The target was the Fe-S cluster assembly protein HesB from Chloroflexota.

Target sequence: MSIEVTDNAKMELLKTLERLSLEDGQYLRLTTPPSWTGPGDFGIVLDTEQDFDTKIEFNEQVVLLINEQLLSQYEKVIFDFKETPEGLSFALDIY

Starting nanobody, numbered sequentially along the chain: QVQLVESGGGLVQAGGSLRLSCAASGSIYSNNIMGWYRQAPGKERELVAAISTGGSTYYADSVKGRFTISRDNAKNTVYLQMNSLKPEDTAVYYCNFRGYSDDLVLRVSIHYWGKGTPVTVSS

Co-folded model of the target and the binder:
């Protein structure tokens, strides 16, 4: 187990899902290369559920998918929603 | 996949100087912010200084005029020159690398942390 998704992040993800009005079967996914094609090591994409996904839930709703392969790559990662020097934001802290 | 390696910490007498270095390697974001946080025993981690790839800097009020942050973009290395050190500067100093994902759906701030380098300032 290598990633923690805080309650603050789960709450804000739920609010985000309400705003996005996703179609049935679509979820937010935390991903890494090669599936992530943007800059850096991490991104959030829309995707369908896949084998070996861990479902992160808040209030009995799935708010985020994380594949087990991603979980195995890191010793400690915290996904939060918090004050940063640039303002209030989703943040991944990678130790 | 960003790894951070700090160096330059140690024991120094009040009024002395130290220079911290932090080298970043791996999947480097083209626009990023590197900097230093510190944490004294029993206190929360605090931002000390930060510098963007474009050269914009930030300093905590407690260190302005005494500390200077700089970076070498070709080496992805940030430096903290700490002058006129005081016992209250005693802490573990952590290198921090910040970037952002492209916002296809959500913007996420990505923070990489070093393991820390201890600094002790004796009176």
């Amino acid at each position: 187990m290598s990633i923690e998704v805080t309650d603050n992040a789960k709450m804000e993800l739920l609010k985000t899902l309400e705003r996005l009005s996703l179609e049935d079967g679509q979820y937010l996914r935390l991903t890494t290369p090669p599936s992530w094609t943007g800059p850096g090591d991490f991104g959030i994409v829309l995707d369908t559920e896949q084998d070996f996904d861990t479902k992160i839930e808040f209030n009995e709703q799935v708010v985020l998918l994380i594949n087990e392969q991603l979980l195995s790559q890191y010793e400690k990662v915290i996904f939060d929603f918090k004050e940063t020097p640039e303002g209030l934001s989703f943040a991944l802290d990678i130790y | 996949q960003v790894q951070l390696v700090e160096s330059g910490g140690g024991l120094v007498q009040a009024g002395g100087s130290l220079r911290l270095s932090c080298a970043a390697s791996g999947s480097i974001y083209s626009n990023n912010i590197m900097g230093w946080y510190r944490q004294a025993p029993g206190k929360e981690r605090e931002l000390v200084a930060a510098i963007s790839t474009g050269g914009s800097t930030y300093y905590a009020d407690s260190v302005k005029g005494r500390f200077t942050i700089s970076r070498d973009n070709a080496k992805n290395t940030v430096y903290l020159q700490m002058n006129s050190l005081k016992p209250e500067d005693t802490a573990v100093y952590y290198c921090n690398f910040r970037g952002y994902s492209d916002d296809l759906v959500l913007r996420v701030s990505i923070h990489y942390w070093g393991k820390g380098t201890p600094v002790t300032v004796s009176s």

All structures and changes in binding described here were predicted by a computational model, and none was measured.

The first round made three swaps in the binder's CDR3 loop: serine 101 to aspartate, arginine 107 to glutamine and serine 109 to arginine. The first two residues had only grazed the target, while Ser109 formed backbone hydrogen bonds with target Phe90 and Leu92. The variant scored far below the starting design. It could not be placed reliably on the target, so no contact explained the drop, and the starting sequence remained the working design.

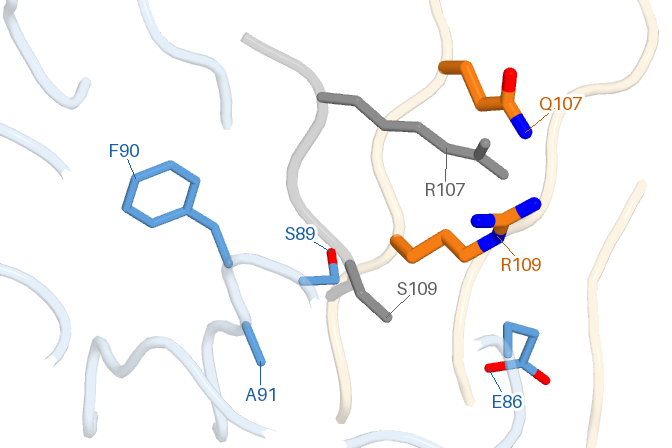
Serine 109 to arginine and arginine 107 to glutamine, overlaid on the earlier pose, with old side chains gray, new ones orange, and target Glu86, Ser89 and Phe90 blue. These views use one predicted model apiece and draw its polar contacts as dashes; some don't hold up in repeat predictions, and the text doesn't count them.

Round two changed tyrosine 100 to arginine, valine 105 to isoleucine and tyrosine 112 to asparagine. The tyrosines had hydrogen-bonded to target Glu86 and Asp41, respectively, and the valine touched target Leu46. The modelled interface deteriorated sharply, leaving no dependable binding geometry. Removing two aromatic contacts at once may have been too costly.

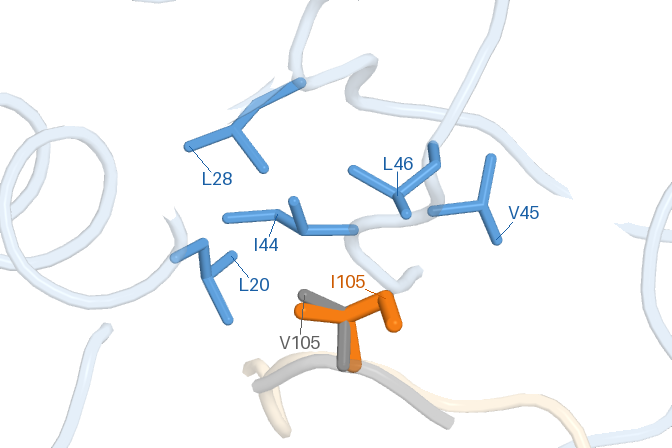
Valine 105 to isoleucine, beside target Leu20, Leu28 and Leu46.

Next came tyrosine 29 to leucine, in CDR1, and serine 109 to methionine, at the backbone-paired position. Tyr29 had rested on target Gly40 and bonded to the backbone of Asp41. The pair was expected to reduce affinity greatly, and the binder's placement became uncertain. Leucine cannot make tyrosine's side-chain hydrogen bond, though either swap could have been responsible.

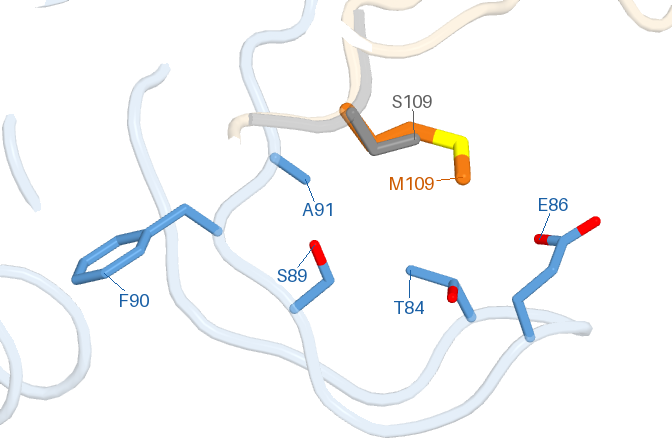
Serine 109 to methionine, near target Thr84, Ser89 and Ala91.

Round four combined arginine 98 to serine, serine 109 to phenylalanine and isoleucine 110 to leucine. Arg98 had touched target Pro85 and formed a salt bridge with Glu86, while Ile110, next to the backbone-paired Ser109, lay against target Phe42 and Leu92. Predicted affinity was essentially unchanged, and the swaps were not kept. The salt bridge vanished, but Phe109 retained the backbone bonds and covered target Thr84, Pro85 and Ala91, and binder Arg107 took over the pairing with Glu86. Gains and losses probably cancelled.

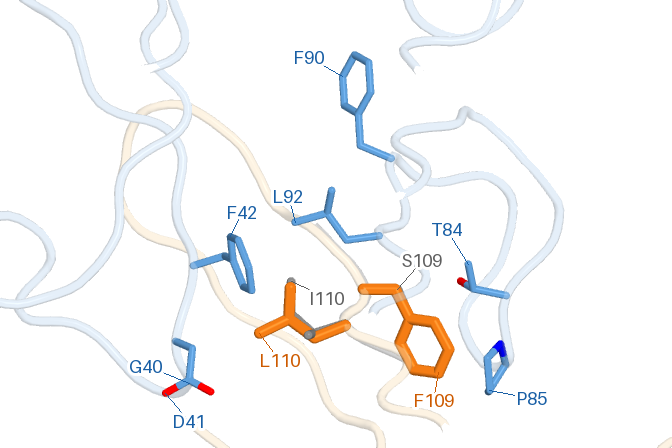
Serine 109 to phenylalanine and isoleucine 110 to leucine, with target Phe42, Thr84, Pro85 and Leu92.

The fifth round tried arginine 98 to leucine, again at the salt bridge, and leucine 106 to tryptophan. Leu106 had nestled among target Thr16, Ile44 and Phe90. This variant fell far below the working design and yielded no trustworthy complex. Tryptophan may have been too large for that site, compounding the lost charge pair.

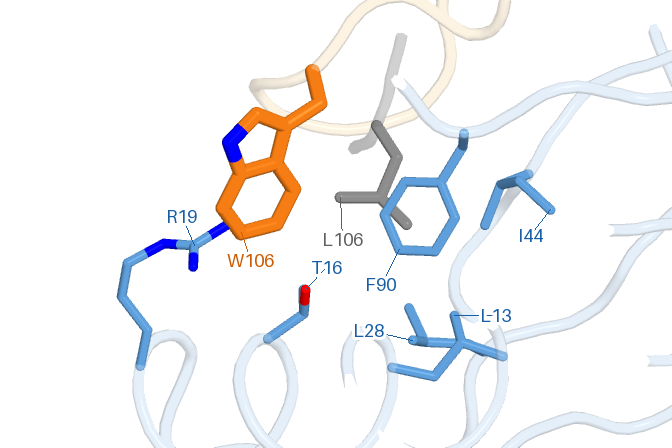
Leucine 106 to tryptophan, overlaid on the earlier pose near target Thr16, Ile44 and Phe90.

Round six introduced serine 52 to asparagine in CDR2, with aspartate 103 to serine and valine 108 to isoleucine in CDR3. Only Val108 had made steady contact, with target Phe90, Ala91 and Leu92. The modelled interface improved greatly, and this became the working design. Ser103 now met target Trp36 and hydrogen-bonded to the backbone of Ile44. Ile108, one carbon larger than valine, reached target Phe79 as well as Phe90 and Leu92. Since Asn52 found no partner, the new hydrogen bond and fuller hydrophobic packing were the likely contributors, in unknown shares.

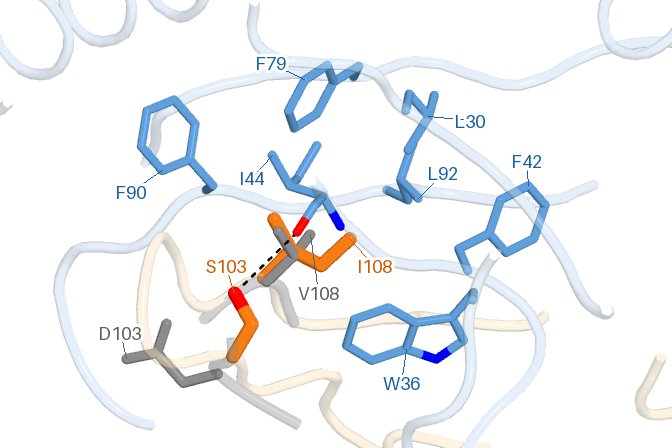
Valine 108 to isoleucine and aspartate 103 to serine, with target Trp36, Ile44, Phe79 and Phe90.

The seventh round took isoleucine 33 to tyrosine and serine 103 to valine. Ile33, in CDR1, had only brushed target Glu86, whereas Ser103 held its bond to target Ile44. A large loss of affinity was predicted, with no clear binding arrangement. Valine lacks a hydroxyl, so losing that bond was a plausible cause.

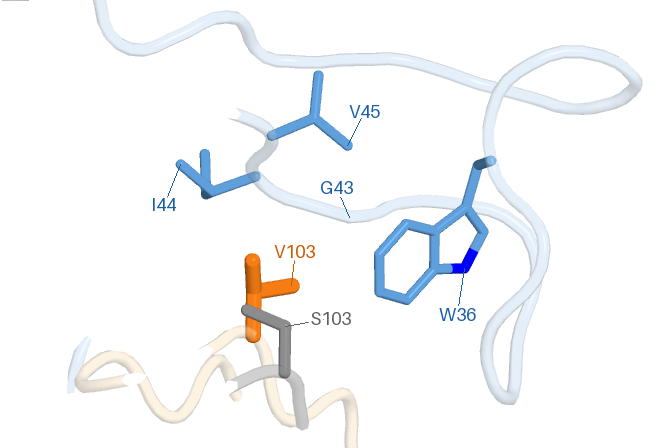
Serine 103 to valine, beside target Trp36 and Ile44.

Round eight paired serine 103 to valine with isoleucine 108 to tyrosine, altering both the bond to target Ile44 and the contact with Phe79, Phe90 and Leu92. It scored far below the working design and could not be positioned with confidence. Besides the missing serine hydroxyl, a bulky ring with a polar tip may have suited the hydrophobic cluster poorly.

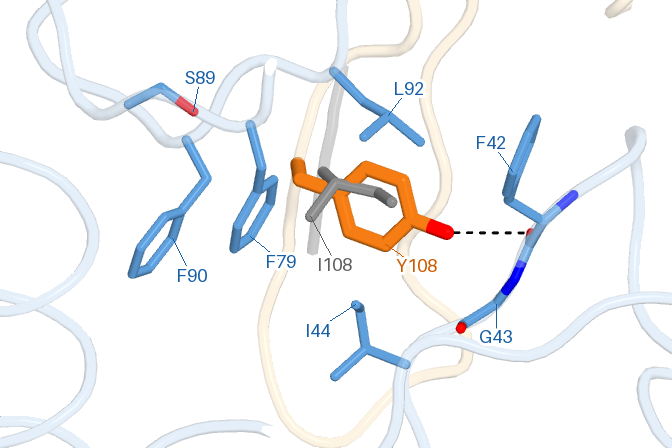
Isoleucine 108 to tyrosine, among target Phe79, Phe90 and Leu92.

In round nine, the swaps were serine 103 to leucine and arginine 107 to threonine. The serine had engaged target Trp36 and Ile44, while the arginine skimmed Ser89 and Phe90. The modelled interface deteriorated severely. No reliable structure emerged, but the result again fitted a preference for serine at binder position 103.

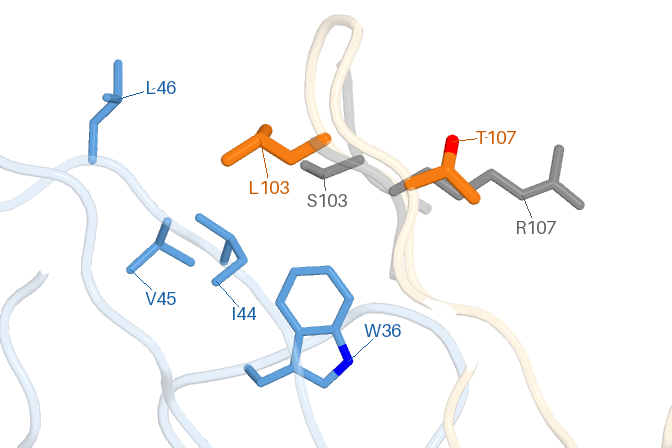
Serine 103 to leucine and arginine 107 to threonine, with target Trp36, Ile44 and Leu46.

Round ten changed serine 101 to leucine, serine 103 to leucine and leucine 106 to aspartate. In the working design, the serines bonded to the target backbone at Phe42 and Ile44, and Leu106 lay against target Ile44 and Phe90. Affinity was expected to fall steeply, and the binding mode was unresolved. The swaps probably mismatched the surface twice over, putting hydrocarbon where hydrogen bonds had been and a charge against hydrophobic residues.

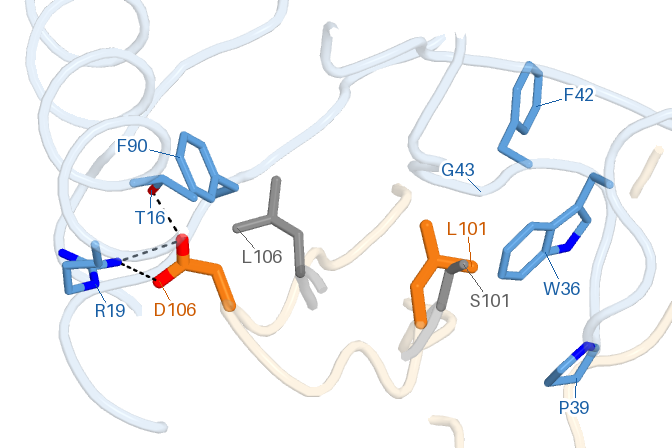
Leucine 106 to aspartate and serine 101 to leucine, with target Thr16, Phe42 and Phe90.

The eleventh round brought isoleucine 33 to phenylalanine, arginine 98 to glycine and valine 105 to threonine. Ile33 had grazed target Glu86, Arg98 formed the salt bridge to it, and Val105 sat among target Leu20, Leu28 and Leu46. The result ranked far below the working design. Phe33 gained contact with Glu86, but Gly98 made none and Thr105 only brushed Leu20. The missing salt bridge and a polar group facing three leucines probably outweighed the gains.

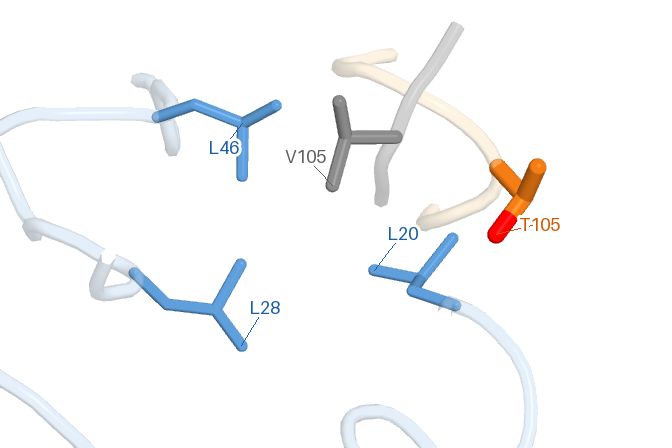
Valine 105 to threonine, facing target Leu20, Leu28 and Leu46.

Round twelve tested tyrosine 29 to phenylalanine and serine 103 to aspartate, its original identity. Both residues had hydrogen-bonded to the target backbone, at Asp41 and Ile44 respectively. The swaps were expected to reduce affinity. Phe29 still touched target Gly40 and Asp103 still touched target Trp36, but both bonds were gone, suggesting that contact alone did not replace the hydroxyls.

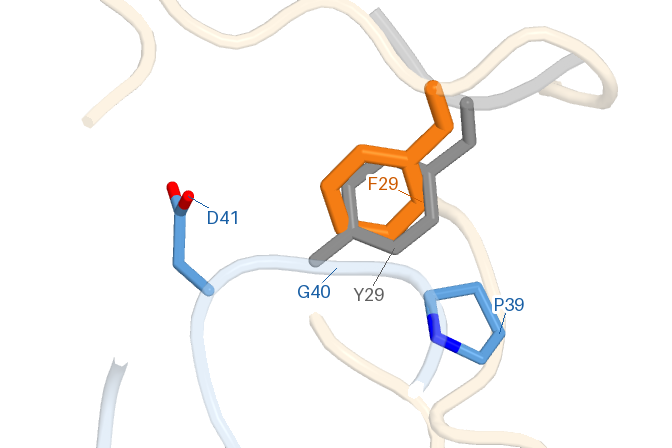
Tyrosine 29 to phenylalanine, beside target Pro39, Gly40 and Asp41.

Round thirteen combined isoleucine 33 to threonine, serine 101 to alanine and serine 109 to threonine. Ile33 had lain at the edge of target Glu86, and Ser101 bonded to target Phe42. Ser109, besides its backbone pairing, touched target Ala91 and bonded to Ser89. The modelled interface deteriorated markedly. Thr33 had no steady partner, Ala101 lost its hydrogen bond, and Thr109 kept only the backbone pairing. Binder His111 also lost a bond to target Asp93, so several small losses may have added up.

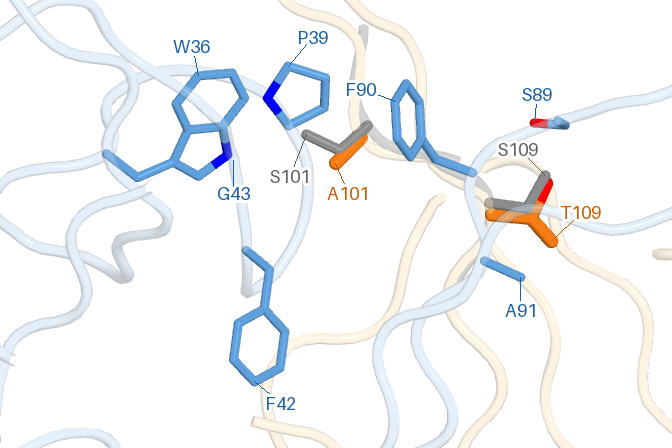
Serine 109 to threonine and serine 101 to alanine, with target Phe42, Ser89 and Ala91.

The fourteenth round repeated isoleucine 33 to threonine, now with glycine 99 to valine and serine 109 to valine. Gly99 had no steady contact, and the other two began as in the previous round. This combination was expected to enhance affinity and was carried forward. Val109 kept the backbone bonds and the contact with target Ala91, while Val99 lightly touched target Pro39 and Gly40. Binder Tyr29 and Ile110 gained contacts on that same loop, although two hydrogen bonds to target Asp41 were lost. Closer packing around the loop may have helped. Because Thr33 appeared in both rounds, it was unlikely to explain the previous drop alone.

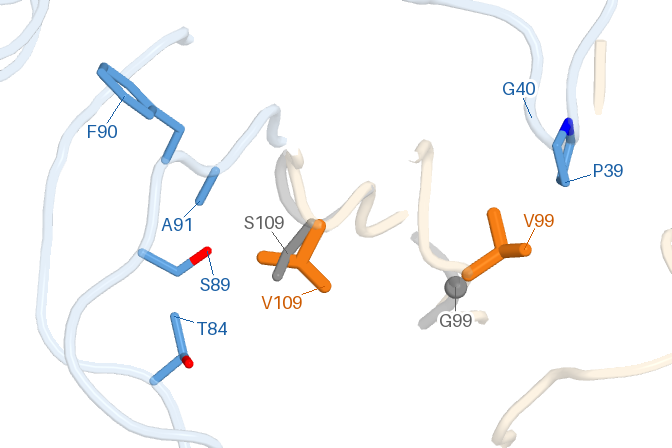
Serine 109 to valine and glycine 99 to valine, with target Pro39, Gly40 and Ala91.

Round fifteen changed leucine 104 to glutamate and histidine 111 to asparagine. Leu104 had no stable partner, while His111 leaned on target Asp93 and paired with the backbone of Leu92 and Ile94. The variant scored above the working design and replaced it. Asn111 preserved those contacts and added a hydrogen bond to Asp93, as an amide beside a carboxylate readily can. That bond was a likely contributor, though an indirect effect of Glu104, which made no steady contact, could not be excluded.

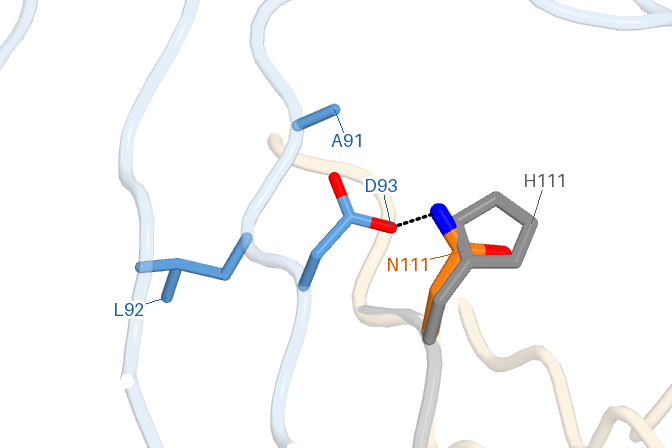
Histidine 111 to asparagine, beside target Ala91, Leu92 and Asp93.

Round sixteen tried arginine 98 to lysine, valine 109 to isoleucine and tyrosine 112 to leucine. On the target, the arginine had engaged Pro85 and Glu86, the valine touched Ala91, and the tyrosine lay against Ile94 while bonding to both the backbone and side chain of Asp41. The modelled interface deteriorated. Lys98 kept the salt bridge and Ile109 the backbone pairing, but Leu112 retained only the Ile94 contact. The lost bonds to Asp41 seemed the likeliest cost.

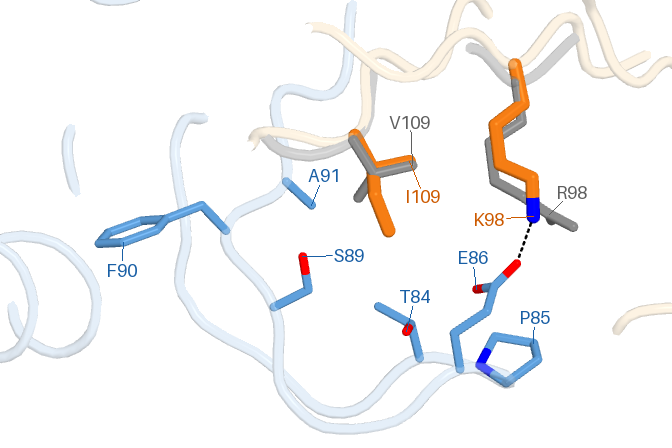
Valine 109 to isoleucine and arginine 98 to lysine, with target Thr84, Pro85, Glu86 and Ser89.

In round seventeen came serine 101 to valine, serine 103 to valine and tyrosine 112 to asparagine. These residues had hydrogen-bonded to target Phe42, Ile44 and Asp41, respectively. Predicted affinity dropped greatly. Both valines touched target Trp36 without bonding to the backbone, Asn112 kept one bond to Asp41, and binder Tyr29 let go of target Gly40. Hydrophobic contact apparently could not make up for the lost polar bonds.

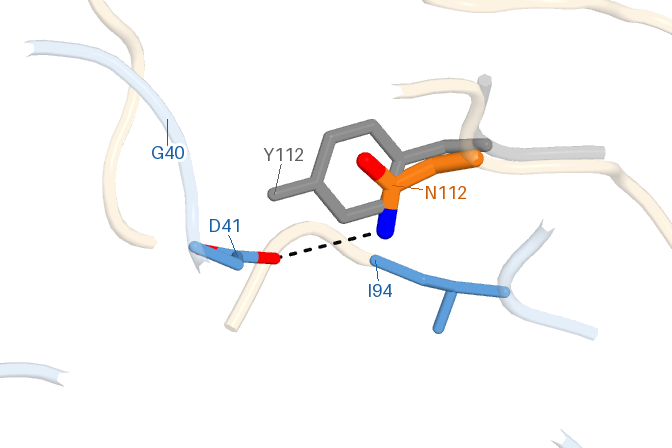
Tyrosine 112 to asparagine, near target Gly40, Asp41 and Ile94.

Round eighteen joined arginine 98 to lysine and tyrosine 112 to leucine with leucine 106 to isoleucine. The first two had held target Glu86 and Asp41, and Leu106 contacted target Thr16, Ile44 and Phe90. The variant scored below the working design. Ile106 kept all three neighbours, whereas Lys98 lost steady contact and Leu112 again gave up Asp41. Those polar losses probably mattered more than the change of branching at 106.

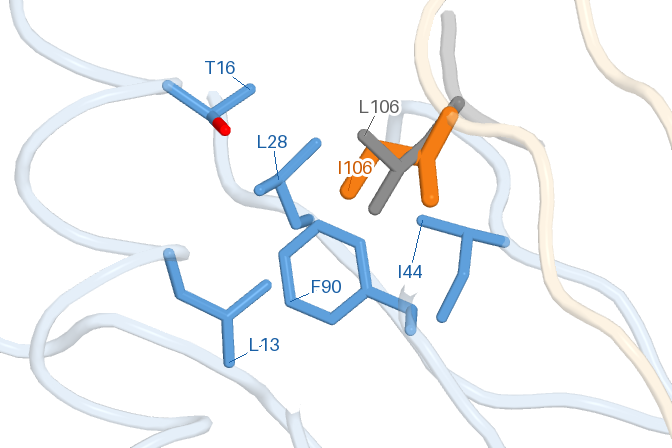
Leucine 106 to isoleucine, among target Thr16, Ile44 and Phe90.

Round nineteen changed arginine 98 to glutamate, isoleucine 110 to glycine and tyrosine 112 to proline. Ile110 had covered target Gly40, Phe42, Leu92 and Ile94, while the others engaged Glu86 and Asp41. The swaps were expected to reduce affinity severely, and no credible complex was found. Charge repulsion, lost hydrophobic packing and a proline distorting the paired strand were all plausible causes.

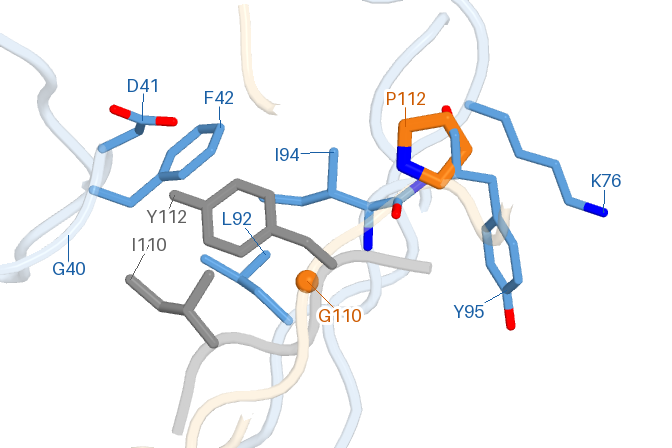
Isoleucine 110 to glycine and tyrosine 112 to proline, overlaid on the earlier pose near target Asp41, Phe42, Leu92 and Ile94.

The best design overall came from round fifteen and scored far above the start, with a confidently predicted interface. Its new residues were Thr33, Asn52, Val99, Ser103, Glu104, Ile108, Val109 and Asn111.

Final sequence: QVQLVESGGGLVQAGGSLRLSCAASGSIYSNNTMGWYRQAPGKERELVAAINTGGSTYYADSVKGRFTISRDNAKNTVYLQMNSLKPEDTAVYYCNFRVYSDSEVLRIVINYWGKGTPVTVSS

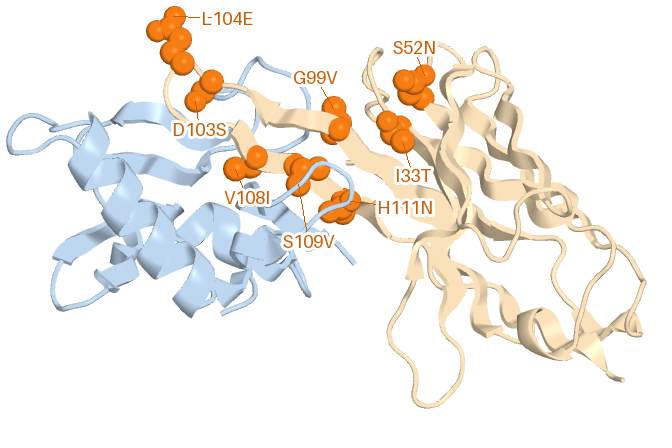
The final complex, with the target pale blue, the binder pale orange and the side chains that differ from the start as orange spheres.

Taken together, the predictions favored a binder that paired its backbone at positions 109, 111 and 113 with the target strand running from Phe90 to Ile94. Alongside that pairing, they favored medium-sized aliphatic side chains: Val105 against target Leu46, and Leu106, Ile108 and Ile110 across the target's hydrophobic surface of Phe42, Ile44, Phe79, Phe90 and Leu92. Valine served at binder position 109, although the variants there followed no simple size rule.

The preferred polar contacts came from small hydroxyl-bearing residues, Ser101 and Ser103, facing the target backbone, and from partners for three target acids. Binder Tyr29 and Tyr112 met Asp41, Arg98 and Tyr100 met Glu86, and Asn111 and Trp113 met Asp93. The predictions disfavored variants that replaced either serine, Tyr29 or Tyr112, put large rings at 106 or 108, brought polar groups to 105 or 106, or removed Arg98 without compensation. Since every round combined several swaps, these preferences remained inferences, firmest where they recurred.